# A minibinder against a Sulfolobaceae heme-binding protein

The target was a heme-binding protein from the archaeal family Sulfolobaceae. Its site consisted of a largely hydrophobic patch, bordered by an acidic loop and by a longer loop with exposed backbone groups.

Target sequence: MINIQRLGLDEAKILIEGAELKAKDLNINVSIAVVDEEGYLIAFHRMDNARIISVETSINKAFTASVSMRPTRIYSDIAQPGKPAYGIQNMFNGRFTTLKGGLPIEIDGKVVGAIGVGGALSADQDEEIAKAGLEYLKRVLGFNVNIDI

Starting binder, a 63-residue helical miniprotein: MRDLRRGGMRALFQLIIDYIEENPTSPEDREAAFRFANENKDKDEEEIRRRFAAFLRELERRR

Structure prediction before any mutation:
């Protein structure tokens, strides 16, 4: 697989399936967004009864993780009052989020996109569900997906 | 295809975060940097770097 240069719809659907399986195990309804390396949406699922706010937050988490190439949890710390990145959520017309739940999708050392989850009982659970999507992609397709993030 | 090499938004993010983390910045300068990002998010990496250099020169002139 030397020529996977961009994350595709097939991979995005698998990522969402893995995240949904985890959400169901936790008995939680979430929204799940997958974006490409430019932060543009590839696929999105809102589970029935997911909170409406989770639509926008999951998309913003995916966008933020893709553009920054880092988990969104990094910004929950460095964007606090008195920290260097305070105010960073104003970047990109308000699409940048400091909430946990967005993870970069890194395959063979390249961040090809990101997954974002919103609507769980806590931001830690949102991130846990997002990570399950990464683990599922790795397991199902055998790609070298970085799950140690 | 040019879409496969679009790095403008990631480069823009990195320029801003490097600026903020490497310099003591006033709230005003930090807000100006975030505004720069909003205004240039659709430009390619080369144009962003050129515009960012001009942005930094303008900030220096205001000291």
């Amino acid at each position: 697989m030397i020529n996977i240069q961009r994350l595709g719809l097939d991979e995005a659907k698998i990522l969402i399936e893995g995240a949904e399986l985890k959400a169901k195990d936790l008995n939680i309804n979430v929204s799940i967004a997958v974006v490409d390396e430019e932060g543009y949406l590839i696929a999105f699922h809102r589970m029935d009864n997911a909170r409406i706010i989770s639509v926008e937050t999951s998309i913003n988490k995916a966008f933020t993780a893709s553009v920054s190439m880092r988990p969104t949890r990094i910004y929950s710390d460095i964007a606090q009052p008195g920290k260097p990145a305070y105010g960073i959520q104003n970047m990109f017309n308000g699409r940048f989020t400091t909430l946990k739940g967005g993870l970069p999708i890194e395959i063979d050392g390249k961040v090809v996109g990101a997954i974002g989850v919103g609507g769980a009982l806590s931001a830690d659970q949102d991130e846990e569900i997002a990570k399950a999507g990464l683990e599922y992609l790795k397991r199902v397709l055998g790609f070298n997906v970085n799950i140690d993030i | 295809m040019r879409d496969l090499r679009r790095g403008g938004m990631r480069a823009l993010f990195q320029l801003i975060i490097d600026y903020i983390e490497e310099n003591p910045t006033s709230p005003e300068d930090r807000e100006a940097a975030f505004r720069f990002a909003n205004e240039n998010k659709d430009k390619d990496e080369e144009e962003i770097r050129r515009r960012f250099a001009a942005f930094l020169r303008e900030l220096e002139r205001r000291r």

All structures and binding outcomes described here were computed, and none was measured. Each step was made on the best design so far, and every substitution was in the binder.

## The loops at the rim

Step 1 was K41E, in the loop after the binder's second helix, where the lysine lay against target F92. Predicted binding was improved, and the substitution was kept. The glutamate still touched target F92, and it added a hydrogen bond to N93 and a salt bridge with R95. An acceptor probably suited these neighbors better than a positive charge did.

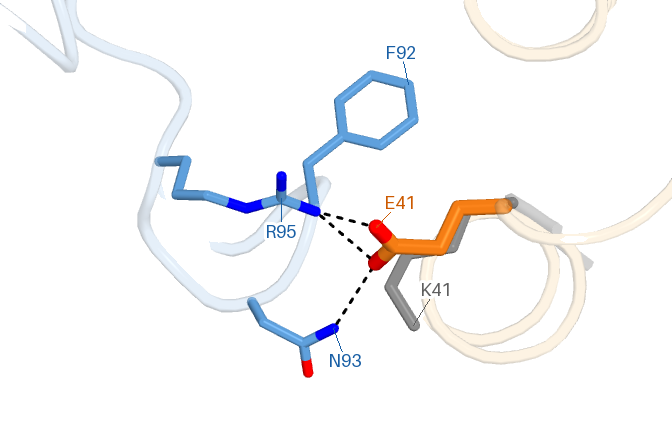
K41E beside target F92, N93 and R95, with the old side chain gray, the new one orange and target residues blue. Dashes in these pictures mark polar contacts in a single prediction; only those that persist from model to model count as bonds in the text.

Step 2, D3W, replaced an aspartate near the binder's N-terminus that had no lasting contact with the target. Predicted binding was essentially unchanged, so D3 stayed. The tryptophan found no steady partner either, presumably because it sat too far away.

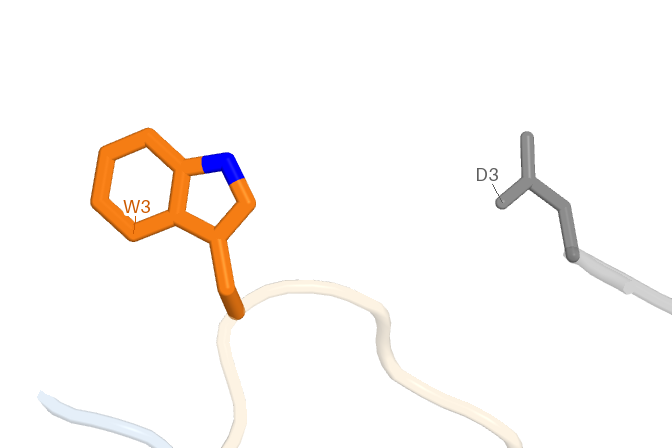
D3W, with the old binder laid onto the new pose and no target residue near enough to draw.

Step 3, E41Q, neutralized the glutamate that touched target F92, N93 and R95. This made little difference to predicted binding, and E41 was retained. Glutamine kept the contact with target F92 and hydrogen-bonded to both N93 and R95. The earlier gain therefore seemed to come from hydrogen bonding or from removing the lysine's charge, with the salt bridge optional.

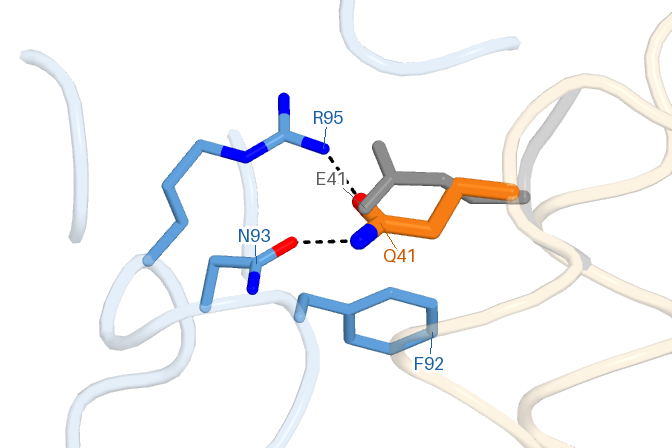
E41Q with target F92, N93 and R95.

## The second helix and the N-terminal loop

Step 4 combined G7R and F34W. The loop glycine only grazed target E38, while the phenylalanine, on the second helix, rested on target G87, I88 and M91. The pair was predicted to stabilize the complex, and both were carried forward. Binder R7 lay against target Y40 and hydrogen-bonded to it. W34 kept the old contacts, reached target N90 and hydrogen-bonded to the backbone of G87, which a phenylalanine ring cannot do. Nearby, binder N38 lost its contact with target M91. Either substitution, or both, could have supplied the gain.

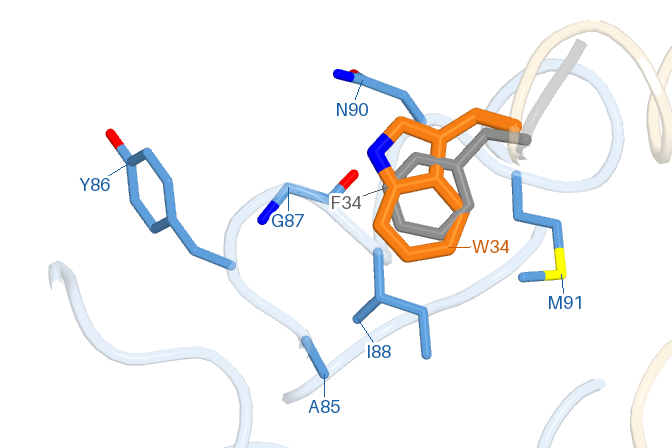
F34W among target G87, I88, N90 and M91.

Step 5 was N38V, on the second helix, where the asparagine hydrogen-bonded to the backbone of target N90, F92 and N93. The result was a predicted loss, and the variant was dropped. Valine only brushed those residues. Although similar in size, it had no amide to pair with their backbone, which likely explained the difference.

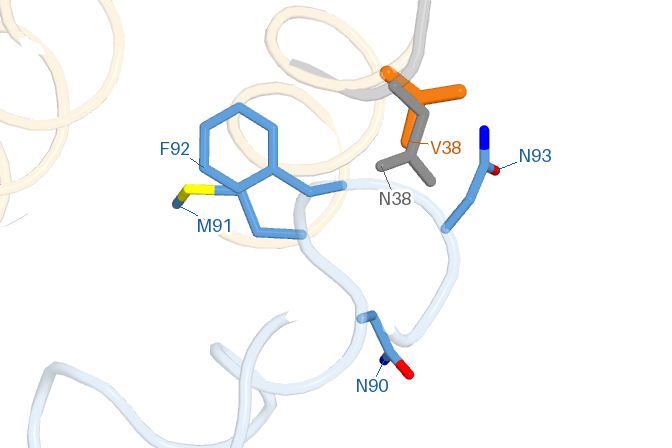
N38V facing target N90, M91, F92 and N93.

Step 6, R6E, reversed the charge of a binder loop arginine that by then formed salt bridges with target E37 and E38. It was predicted to weaken binding, so the arginine remained. The glutamate held no steady contact, plausibly because the acidic pair repelled it, and binder F13 lost touch with target M91.

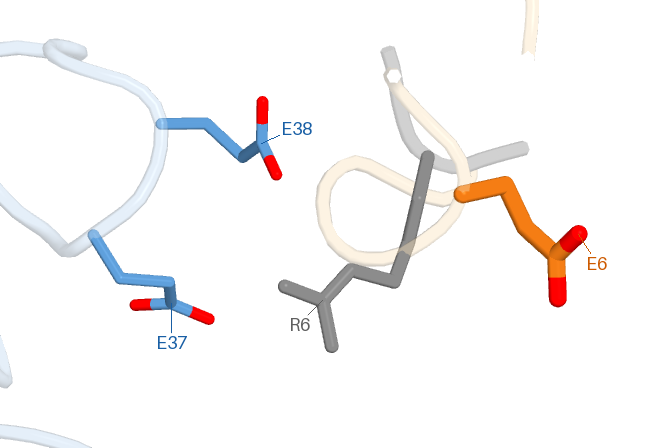
R6E near target E37 and E38.

Step 7, N38W, put a large aromatic ring in place of the asparagine bonded to the backbone of target N90, F92 and N93. Predicted binding was sharply reduced, and N38 stayed. The binder could not be placed reliably, so there were no new contacts to interpret. Tryptophan may have been too bulky, besides being unable to reproduce the amide's bonds.

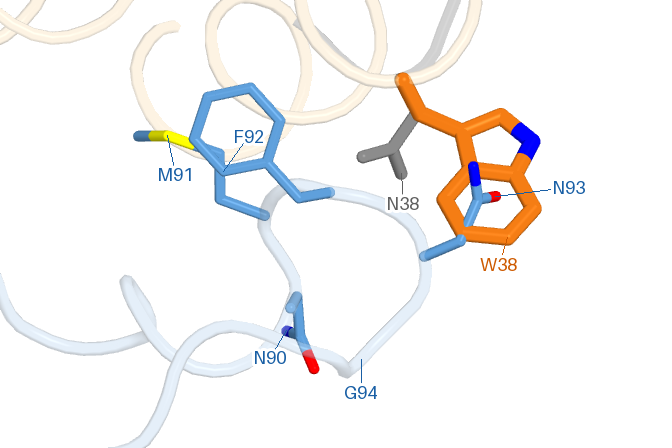
N38W laid onto the earlier design's pose, beside target N90 through G94.

Step 8 paired R6L with W34L. The arginine had bridged to target E37 and E38, and the tryptophan had covered target G87, I88, N90 and M91. Together they were predicted to destabilize the complex, and neither was kept. L6 touched target E38 without the salt bridges, while L34 reached only target G87 and M91 and made no hydrogen bond. Binder R7 picked up a salt bridge with target E38, but binder R10 lost a hydrogen bond to target S66. Lost polar contacts at either position could have been responsible.

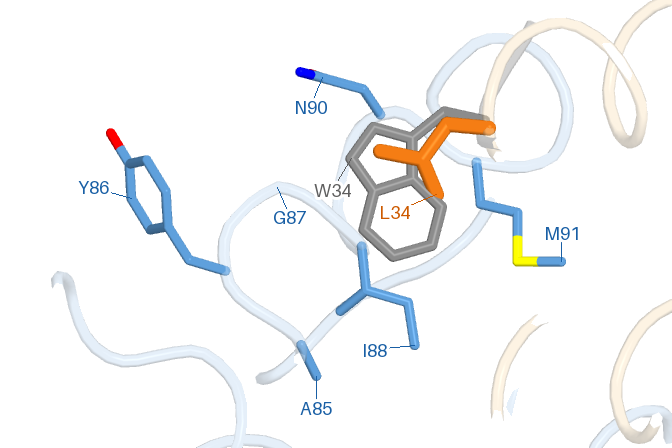
W34L with target G87, I88, N90 and M91.

Step 9, N38R, tried a long, charged donor in place of the asparagine that held the backbone of target N90, F92 and N93. A large predicted loss followed, and the substitution was discarded. No dependable bound arrangement emerged. With valine and tryptophan, this suggested that the position needed both compactness and the amide's hydrogen-bonding geometry.

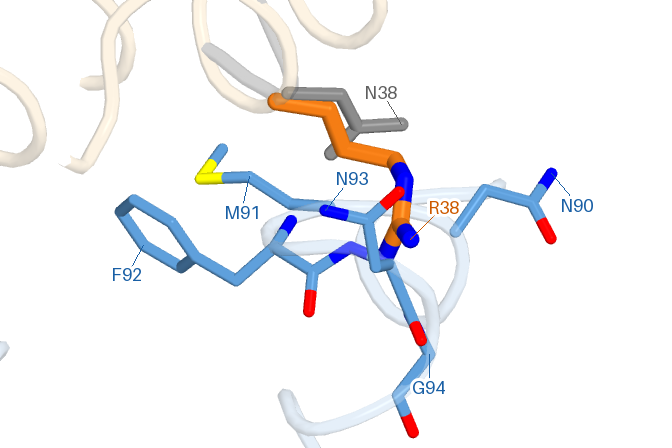
N38R laid onto the earlier design's pose, next to target N90 through G94.

## The first helix and its surroundings

Step 10 introduced R10P and I48V. R10, on the first helix, hydrogen-bonded to the backbone of target E37, S66 and V111 and lay along V67 and M69. I48, on the third helix, had no regular target partner. The combination was predicted to weaken binding greatly and was set aside. Proline touched only target V67, V48 stayed out of contact, and binder R6 lost its salt bridge to target E37. Losing the arginine's bonds and straining the helix seemed the likeliest causes, though I48V might have affected the binder's fold.

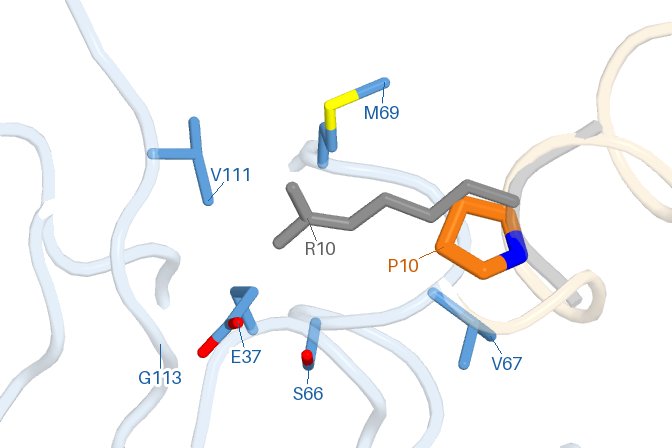
R10P among target E37, S66, V67, M69 and V111.

Step 11 was E21I, late in the first helix, where the glutamate made no persistent target contact. It was predicted to strengthen binding and joined the best design so far. The isoleucine met target P84, probably extending the hydrophobic interface over the proline ring.

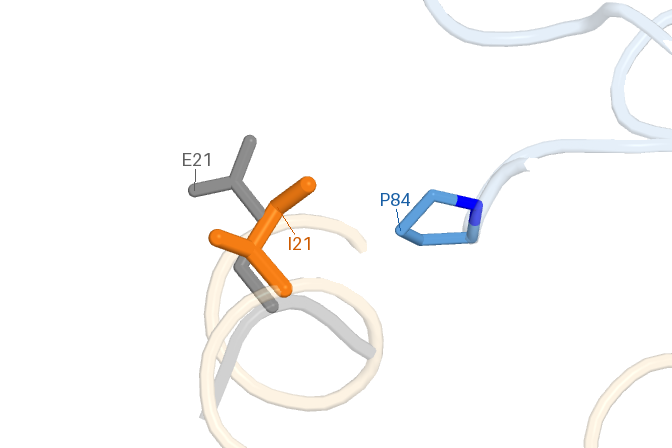
E21I beside target P84.

Step 12 combined R6N, at the loop arginine paired with target E37 and E38, and L12Y, at a first-helix leucine resting on target F92. Predicted binding was greatly reduced, and both were dropped. The variant had no trustworthy pose, so contacts could not explain the result. Losing the charge would fit the earlier variants at position 6, and tyrosine may also have crowded target F92.

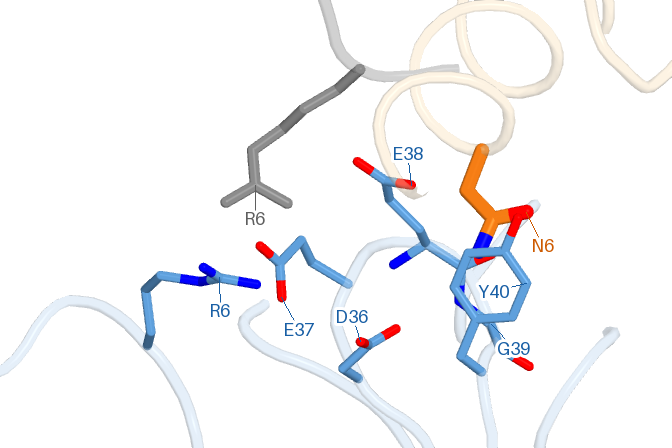
R6N laid onto the earlier design's pose, near the target's own R6, E37, E38 and Y40.

Step 13 made M9L and I17F, both on the first helix. The methionine sat against target F63, V67 and F92, whereas the isoleucine scarcely reached target I78, A85 and I88. This brought a predicted gain, and both were kept. L9 retained the methionine's partners, F17 settled against target Y75, I78 and I88, and binder R7 gained a backbone hydrogen bond to target E38. The ring plausibly filled spare hydrophobic space, but neither substitution was tested alone.

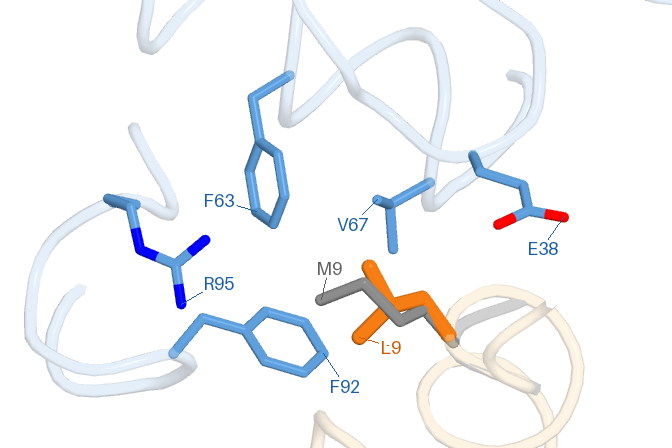
M9L with target F63, V67 and F92.

Step 14 joined R10K to F13S. R10 held the backbone of target E37, S66 and V111, and F13, a helical turn away, nestled among target V67, S68, Y75, M91, F92 and F96. The pair was predicted to destabilize the complex severely and was not kept. Lysine still bonded to target E37 and V111 but missed S66, and serine made only glancing contacts. Both the emptied pocket and lysine's more limited hydrogen bonding may have contributed.

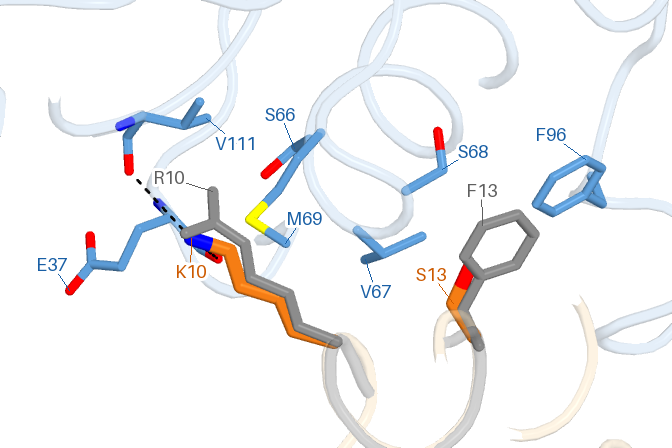
R10K and F13S with target E37, S66, V67, S68, F96 and V111.

Step 15, F13D, changed only that phenylalanine, in its pocket around target V67, Y75, F92 and F96. The predicted loss was large, and F13 stayed. No reliable placement was found for the binder. Aspartate presumably left the pocket unfilled while bringing a charge into nonpolar surroundings.

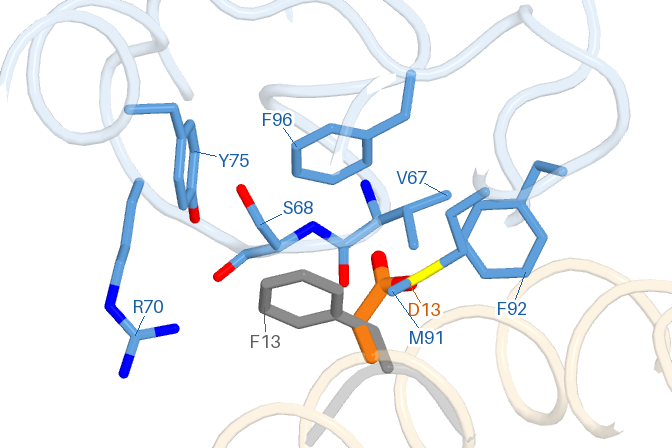
F13D laid onto the earlier design's pose, among target V67, Y75, M91, F92 and F96.

Step 16 was L9P, early in the first helix, where leucine contacted target F63, V67 and F92. Predicted binding was reduced, so L9 remained. Proline kept target V67 and F92 but lost F63. Binder R7 and R10 also gave up hydrogen bonds to target E38 and S66, respectively. Proline likely lacked the reach of methionine or leucine and disturbed the neighboring backbone.

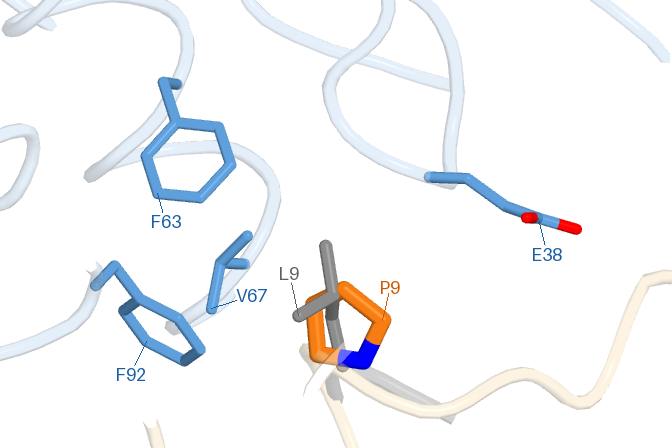
L9P beside target E38, F63, V67 and F92.

## The whole interface

The best design overall came from step 13 and carried G7R, M9L, I17F, E21I, F34W and K41E. Its predicted binding was greatly improved over the start, and its interface was modelled with confidence.

Final sequence: MRDLRRRGLRALFQLIFDYIIENPTSPEDREAAWRFANENEDKDEEEIRRRFAAFLRELERRR

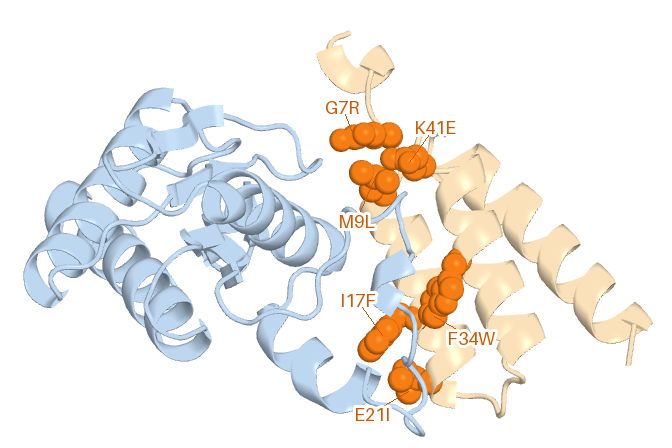
The final complex, with the target pale blue, the binder pale orange and side chains that differ from the start as orange spheres.

The predictions favored a hydrophobic face on the binder's first helix, with an aromatic F13 in the pocket around target V67, Y75 and F92, flanked by L9 and F17. They also favored isoleucine at binder position 21, although its contact with target P84 did not persist in the final model.

Around that center, they favored arginine at binder position 6 for target E37 and E38, and R10 and a compact N38 for hydrogen bonds to the target backbone. Binder R7 and W34 were favored as a pair, and either glutamate or glutamine served at position 41, beside target N93 and R95. The changes to avoid, by these predictions, were removing the positive charge at binder position 6, putting proline early in the first helix, placing a small polar or acidic residue at 13, and swapping the amide at 38 for a nonpolar or bulky side chain.